# Mutating a minibinder against a Uma2 family endonuclease

The target is a Uma2 family endonuclease from a Myxococcales bacterium.

Target sequence: MPAEVAVHRLTSAQVLQMVETGGLDEDARIELLDGVLCDMSPQGPSHASITVALRVALNASFGAGFHVRDHSPIDAGPHSMPEPDLAVVRGTPRDYLTRYPAGPDIALVVEVSVTAQAYDRAKVGIYARAGVPEVWQLDVPARTLRVHTEPDTEAGEYGSIRVLRDDANARAGLAGSGVPIRSVLP

Starting binder sequence: MKEIIEFLEKVADEVKKVSPTLYKELIFALEKAKKHPENSENFLVYLTIAIQLYNIYLKRKKR

Structure prediction before any mutation:
């Protein structure tokens, strides 16, 4: 392949134009990560059930002033439009009729893994560069929650990583009241 | 590049067997690319989209 094509980084605007013109299905399981279209894994029943349980728990934990989005893109800069499993976003859904939430709008991103695959360092780096203050990676087989805080937007990484076991109560910053991790695991 | 477009058009029927949706998206991107001069920004954008859709097909084929 020509080098120019191999390293061309797609922008969110270019991808959205394809969606608007019907060239990409808006329901496609494809996300933009650092200029590259990436396939999202199909959801199985376990992933869906755990994600719903987490959504309910997070709505209760954060309450008024926030809403929880699932499988919806976020604006992670001009070259990234990831679709986290869940995002806790400030305000109401109506506030985002014309734009996706960006880092300053987001309190928490959650990724749920039901397989023993390695966590996706690339997506976590994208969230850090976007200024997302906290990322949770729920590793269902391991029954652990990896909590990333203190984003370094320049380095594209989090300054603090904690691993919580299923007997812990996970609380995102000061905004939420917490989620018993065991309550959302099978 | 014309050679890349010809390759993708040649393998498009294999993409269709795996995903009719991905096939439609691939063909759309290729047709948009062909409407623009080679080495134009839009040509590069649509060709890049087509290549990346093909890469998604390759990963899905292996699942």

All structures and outcomes here are computed predictions of the binding interface, not measurements.

## Ile4Phe/Leu53Gln

The binder's Ile4 rests on the target's Pro2, while its Leu53 grazes the target's Leu24, Ile30 and Leu37. Where is Ile4Phe/Leu53Gln predicted to land relative to the parent, the best design so far?

Below it. The variant has no reliable modelled placement, so its contacts are unknown. A polar glutamine may sit poorly beside those hydrophobic residues, but either mutation could be responsible.

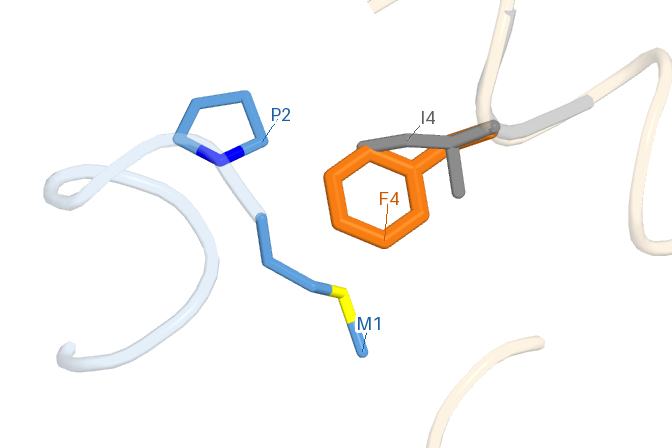
Ile4Phe, overlaid on the parent's pose near the target's Met1 and Pro2, with the old side chain gray, the new one orange and target residues blue. In every panel, a dashed line is a polar contact in that particular model; the discussion ignores those that don't recur across predictions.

## Tyr46Gln/Arg60Lys

The binder's Tyr46 lies against the target's Met18, and its Arg60 forms a salt bridge with the target's Asp39. Is Tyr46Gln/Arg60Lys expected to improve binding, or be a liability?

It is a predicted liability, and again the binding geometry is uncertain. Losing the aromatic ring or shortening the charged side chain could each matter.

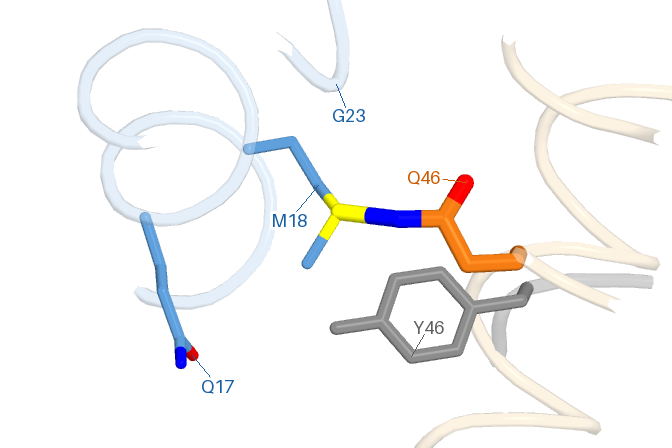
Tyr46Gln with the target's Gln17, Met18 and Gly23.

## Glu25Met/Leu44Ala

The binder's Glu25 touches the target's Gly23 and Leu24, and its Leu44 brushes the target's Val5 and His8. If we make Glu25Met/Leu44Ala, do we lose predicted affinity?

No, predicted affinity rises greatly, and this becomes the parent. Met25 lies along the target's Leu24, Asp25 and Ala28, while Ala44 only skims its His8. Methionine plausibly suits this partly hydrophobic loop and removes a negative charge near the target's Asp25, though the two mutations share the credit.

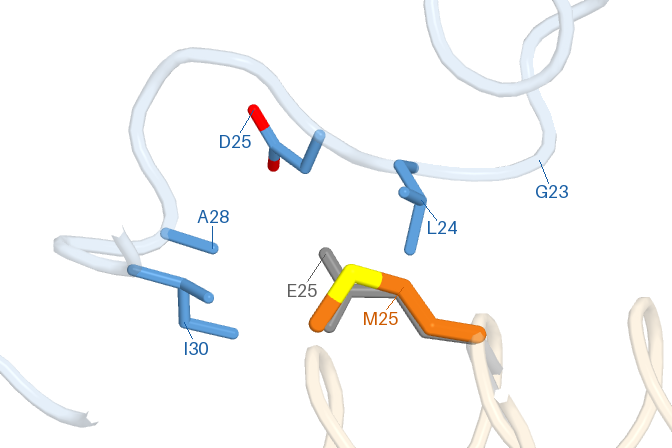
Glu25Met with the target's Gly23, Leu24, Asp25, Ala28 and Ile30.

## Arg60Leu

The binder's Arg60 now hydrogen-bonds to the backbone of the target's Ala28, besides pairing with its Asp39. Would Arg60Leu strengthen the modelled grip?

No, the modelled grip weakens. Leu60 hardly reaches the target's Asp39. With no charge or side-chain hydrogen-bond donor, leucine can replace neither interaction, which probably explains the loss.

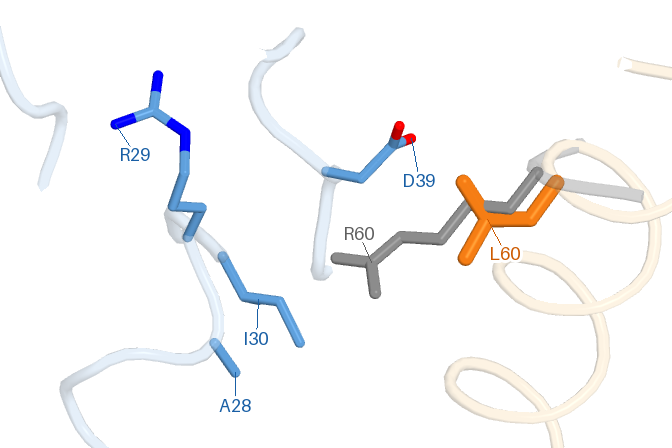
Arg60Leu with the target's Ala28, Arg29, Ile30 and Asp39.

## Met25Lys

The binder's Met25 contacts the target's Leu24, Asp25 and Ala28. Does Met25Lys give better predicted affinity than the parent?

No, predicted affinity is far poorer, and the variant cannot be placed with confidence. Although lysine might pair with the target's Asp25, the result suggests that this site prefers an uncharged, hydrophobic side chain.

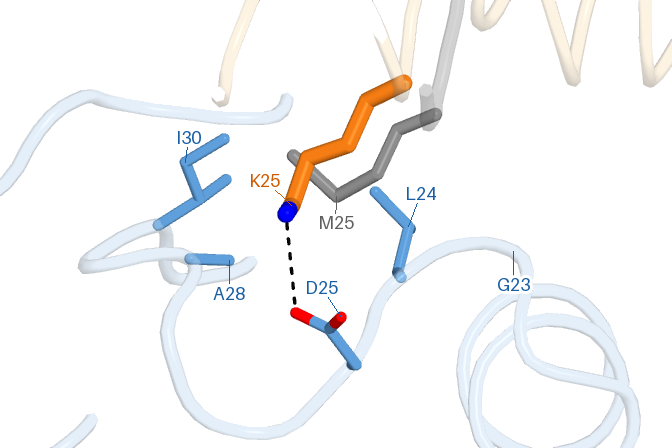
Met25Lys with the target's Gly23, Leu24, Asp25, Ala28 and Ile30.

## Ile49Val

The binder's Ile49, in its third helix, sits against the target's Leu10 and Met18. Does Ile49Val raise, lower or preserve predicted binding?

It raises predicted binding substantially and is carried forward. Val49 keeps those contacts and adds the target's Leu37, while the binder's Arg60 gains a hydrogen bond to the backbone of the target's Arg29. A smaller side chain that remains hydrophobic may let the helix settle more snugly.

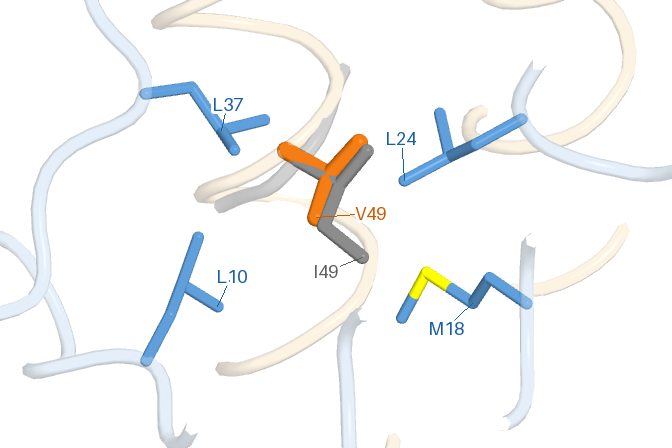
Ile49Val with the target's Leu10, Met18, Leu24 and Leu37.

## Val45Thr/Arg60Lys

The binder's Val45 meets the target's His8 and Gln14, and its Arg60 ties together the target's Ala28, Arg29 and Asp39. Where does Val45Thr/Arg60Lys land against the parent in the prediction?

Far below it. Thr45 hydrogen-bonds to the target's Gln14 but leaves its His8. Lys60 keeps the salt bridge and loses the backbone bonds. Charge alone may not replace arginine's branched array of donors, though the threonine could also be costly.

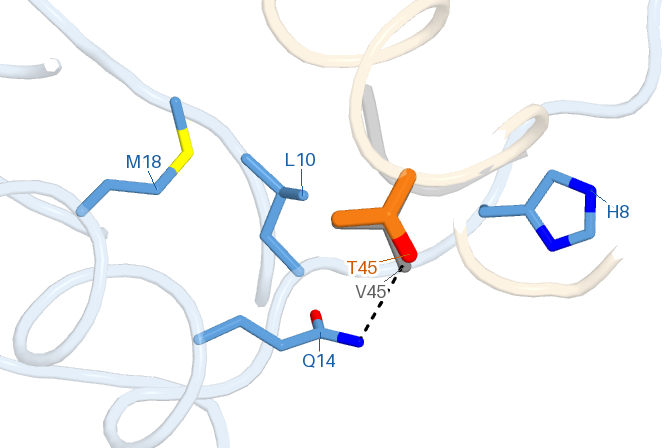
Val45Thr with the target's His8, Leu10, Gln14 and Met18.

## Phe28Lys

The binder's Phe28 covers the target's Met18 and Gly23. Is Phe28Lys predicted to help binding or hinder it?

It is predicted to hinder it. Lys28 retains only the target's Gly23, and farther off the binder's Arg60 loses its backbone bonds. An aromatic face probably covers the target's methionine better than a flexible, charged chain can.

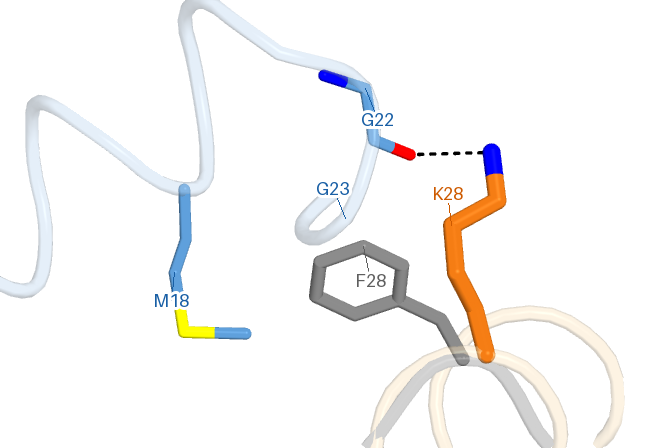
Phe28Lys with the target's Met18, Gly22 and Gly23.

## Phe7Leu/Leu53Ile

The binder's Phe7 leans on the target's Met1 and Pro2, and its Leu53 lightly touches the target's Leu24 and Ile30. Does making Phe7Leu/Leu53Ile cost predicted affinity?

No, predicted affinity is roughly kept, and the parent stays. Leu7 has no consistent target contact, and Ile53 just brushes the target's Ile30 and Leu37. Both positions seem peripheral enough to tolerate these hydrophobic swaps.

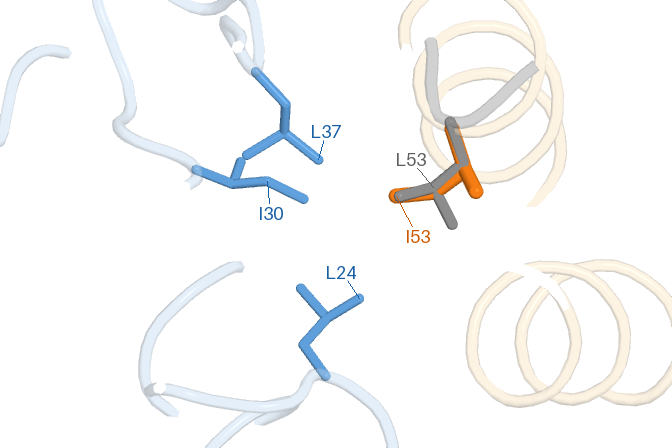
Leu53Ile with the target's Leu24, Ile30 and Leu37.

## Arg60Glu

The binder's Arg60 bonds to the target's Asp39 and to the backbone of its Ala28 and Arg29. Would Arg60Glu tighten the binder's predicted hold?

No, the predicted hold is much looser. Glu60 loses those bonds and puts a negative charge near the target's Asp39, likely turning attraction into repulsion.

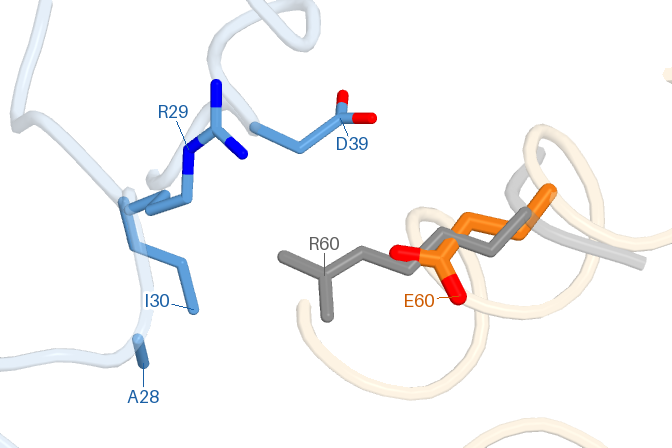
Arg60Glu with the target's Ala28, Arg29, Ile30 and Asp39.

## Val45Leu/Val49Met

The binder's Val45 touches the target's His8 and Gln14, and its Val49 nestles among the target's Leu10, Met18 and Leu37. Does Val45Leu/Val49Met beat the parent's computed affinity?

No, computed affinity is much poorer. Leu45 keeps only the target's His8, and Met49 trades the target's Leu37 for its Gln14. Contacts along the binder's second helix shift too, suggesting that the added bulk forces a different seating.

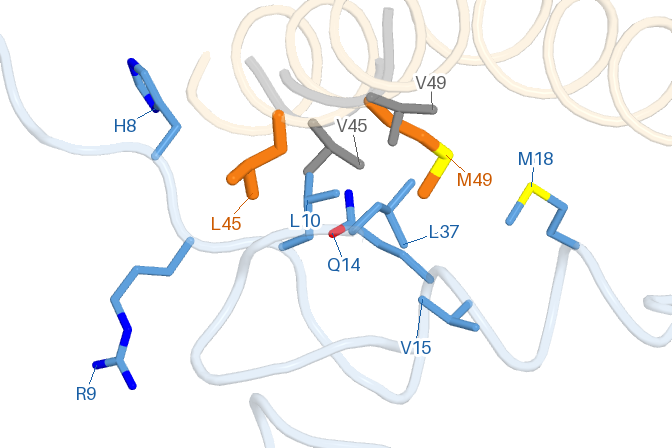
Val49Met and Val45Leu with the target's His8, Leu10, Gln14, Met18 and Leu37.

## Met25Asp/Phe28Asn

The binder's Met25 lies along the target's Leu24, Asp25 and Ala28, and its Phe28 covers the target's Met18 and Gly23. Does Met25Asp/Phe28Asn raise, lower or preserve modelled binding?

It lowers modelled binding sharply. The binder's Asp25 still touches the target's Leu24 and hydrogen-bonds to the backbone of the target's Asp25, but Asn28 only grazes the target's Gly22 and Gly23. The new bond apparently cannot repay the lost hydrophobic cover, and the neighboring aspartates may repel.

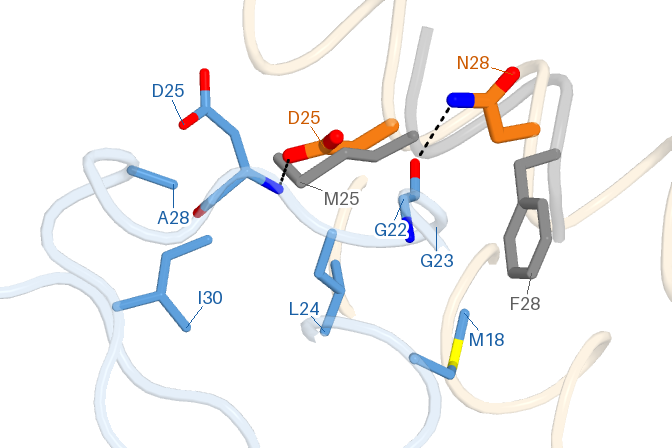
Met25Asp and Phe28Asn with the target's Met18, Gly22, Gly23, Leu24, Asp25 and Ala28.

## Phe28Tyr/Gln52His

The binder's Phe28 rests on the target's Met18 and Gly23, while its Gln52 touches the target's Val36 and hydrogen-bonds to the backbone of the target's Leu37. Where is Phe28Tyr/Gln52His predicted to stand relative to the parent?

Above it, so both mutations are carried forward. Tyr28 preserves the aromatic contacts. His52 keeps the backbone bond and the target's Val36, and also presses against its Leu10 and Leu37. The histidine ring may add packing while still bonding, but this step cannot separate its effect from the tyrosine's.

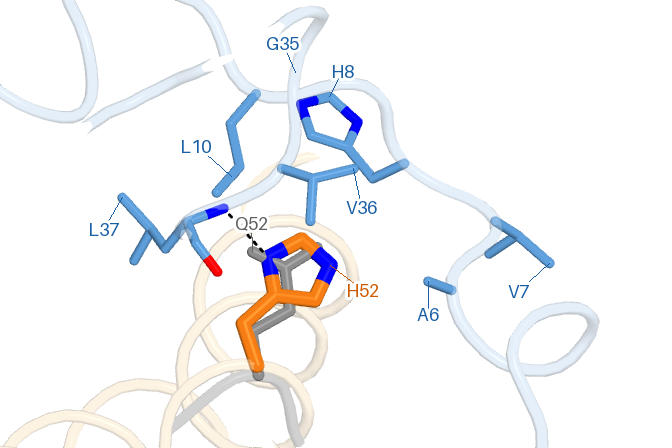
Gln52His with the target's His8, Leu10, Val36 and Leu37.

## Ala44Leu/Ile56His

The binder's Ala44 skims the target's His8, and its Ile56 lies across the target's Ile30, Leu37, Cys38 and Asp39. Is Ala44Leu/Ile56His a predicted asset or a liability for binding?

It is a large predicted liability. Leu44 meets the target's His8 more fully, and His56 hydrogen-bonds to the backbone of the target's Leu37 and Asp39. However, the binder's His52 leaves the target's Leu10, and its Arg60 loses its backbone bonds. Either mutation may be displacing the helix.

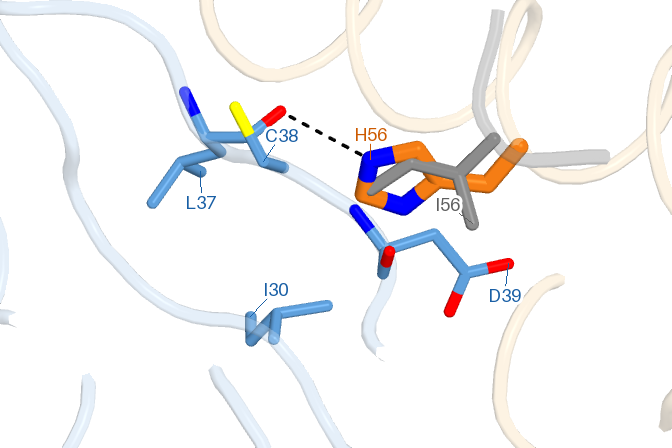
Ile56His with the target's Ile30, Leu37, Cys38 and Asp39.

## Ile56Asn

The binder's Ile56 spans the target's Ile30 and its strand from Leu37 to Asp39. If we make Ile56Asn, does predicted affinity fall?

Yes, predicted affinity falls steeply. Asn56 hydrogen-bonds to the backbone of the target's Leu37 and Asp39 but gives up packing against its Ile30 and Leu37. The binder's Arg60 again loses its backbone bonds. As with histidine, new polar bonds seem a poor exchange for isoleucine's hydrophobic fit.

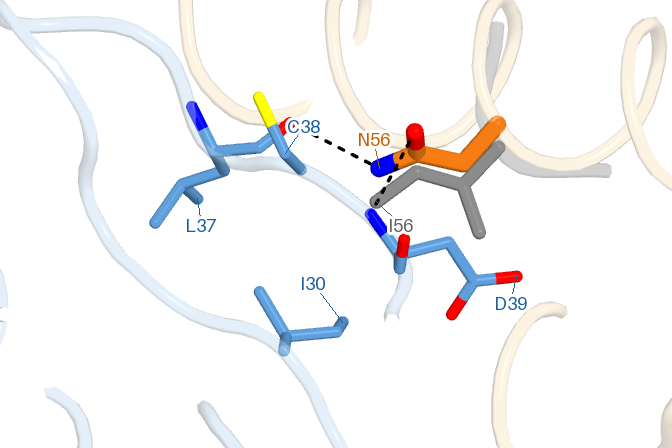
Ile56Asn with the target's Ile30, Leu37, Cys38 and Asp39.

## Thr48Met/Val49Thr

The binder's Thr48 contacts the target's His8 and Leu10, and its Val49 contacts the target's Leu10, Met18 and Leu37. Would Thr48Met/Val49Thr strengthen the computed grip?

No, the computed grip weakens greatly. Met48 moves to the target's Val5, and Thr49 keeps only its Met18, so neither touches the target's Leu10. Methionine may be too long here, and threonine, though shaped like valine, brings a hydroxyl into a hydrophobic patch.

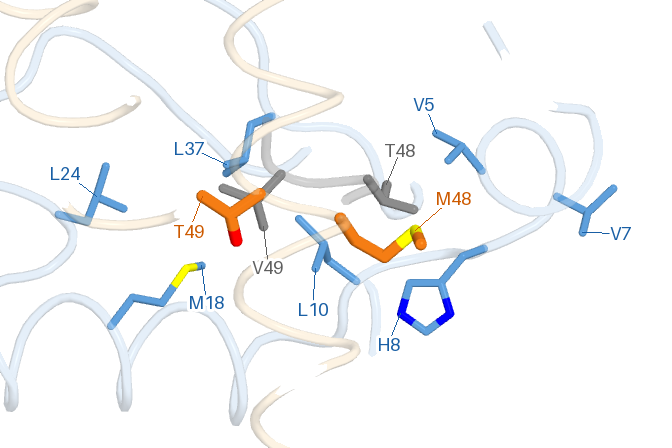
Val49Thr and Thr48Met with the target's Val5, His8, Leu10, Met18 and Leu37.

## What this target wants from a binder

The best design carries Glu25Met/Phe28Tyr/Leu44Ala/Ile49Val/Gln52His. It has a confidently modelled interface and is predicted to bind far better than the starting binder.

Final binder sequence: MKEIIEFLEKVADEVKKVSPTLYKMLIYALEKAKKHPENSENFAVYLTVAIHLYNIYLKRKKR

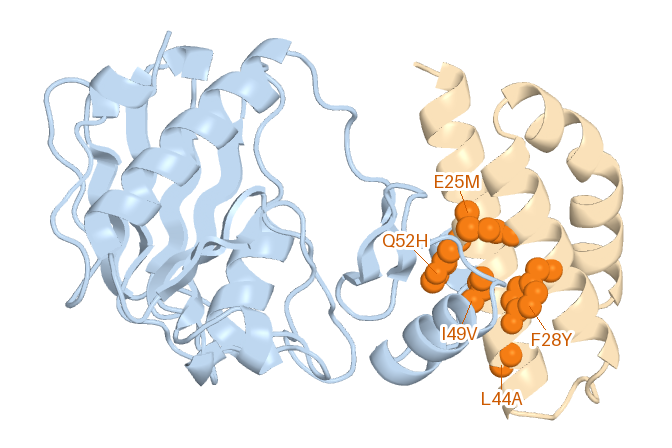
The final complex, with the target pale blue, the binder pale orange and side chains that differ from the start as orange spheres.

The predictions favor a close hydrophobic fit between the binder's third helix and the target's Leu10, Met18, Ile30 and Leu37, with a compact valine at binder position 49 and isoleucine at 56. At 52 they favor histidine, which both packs and bonds to the target's backbone. Val45, Tyr46 and Thr48 appear worth keeping in the binder, though each was changed only alongside another residue.

On the binder's second helix, they favor methionine at 25 against the target's Leu24 to Ala28 loop, and an aromatic ring at 28 over the target's Met18 and Gly23. At binder position 60 they favor arginine, which pairs with the target's Asp39 while bonding to the nearby loop backbone.

They disfavor charged side chains at binder positions 25 and 28, extra bulk around 45 to 49, polar replacements at 49 and 56, and above all a negative charge at 60. An added hydrogen bond repeatedly fails to make up for the contacts lost with it.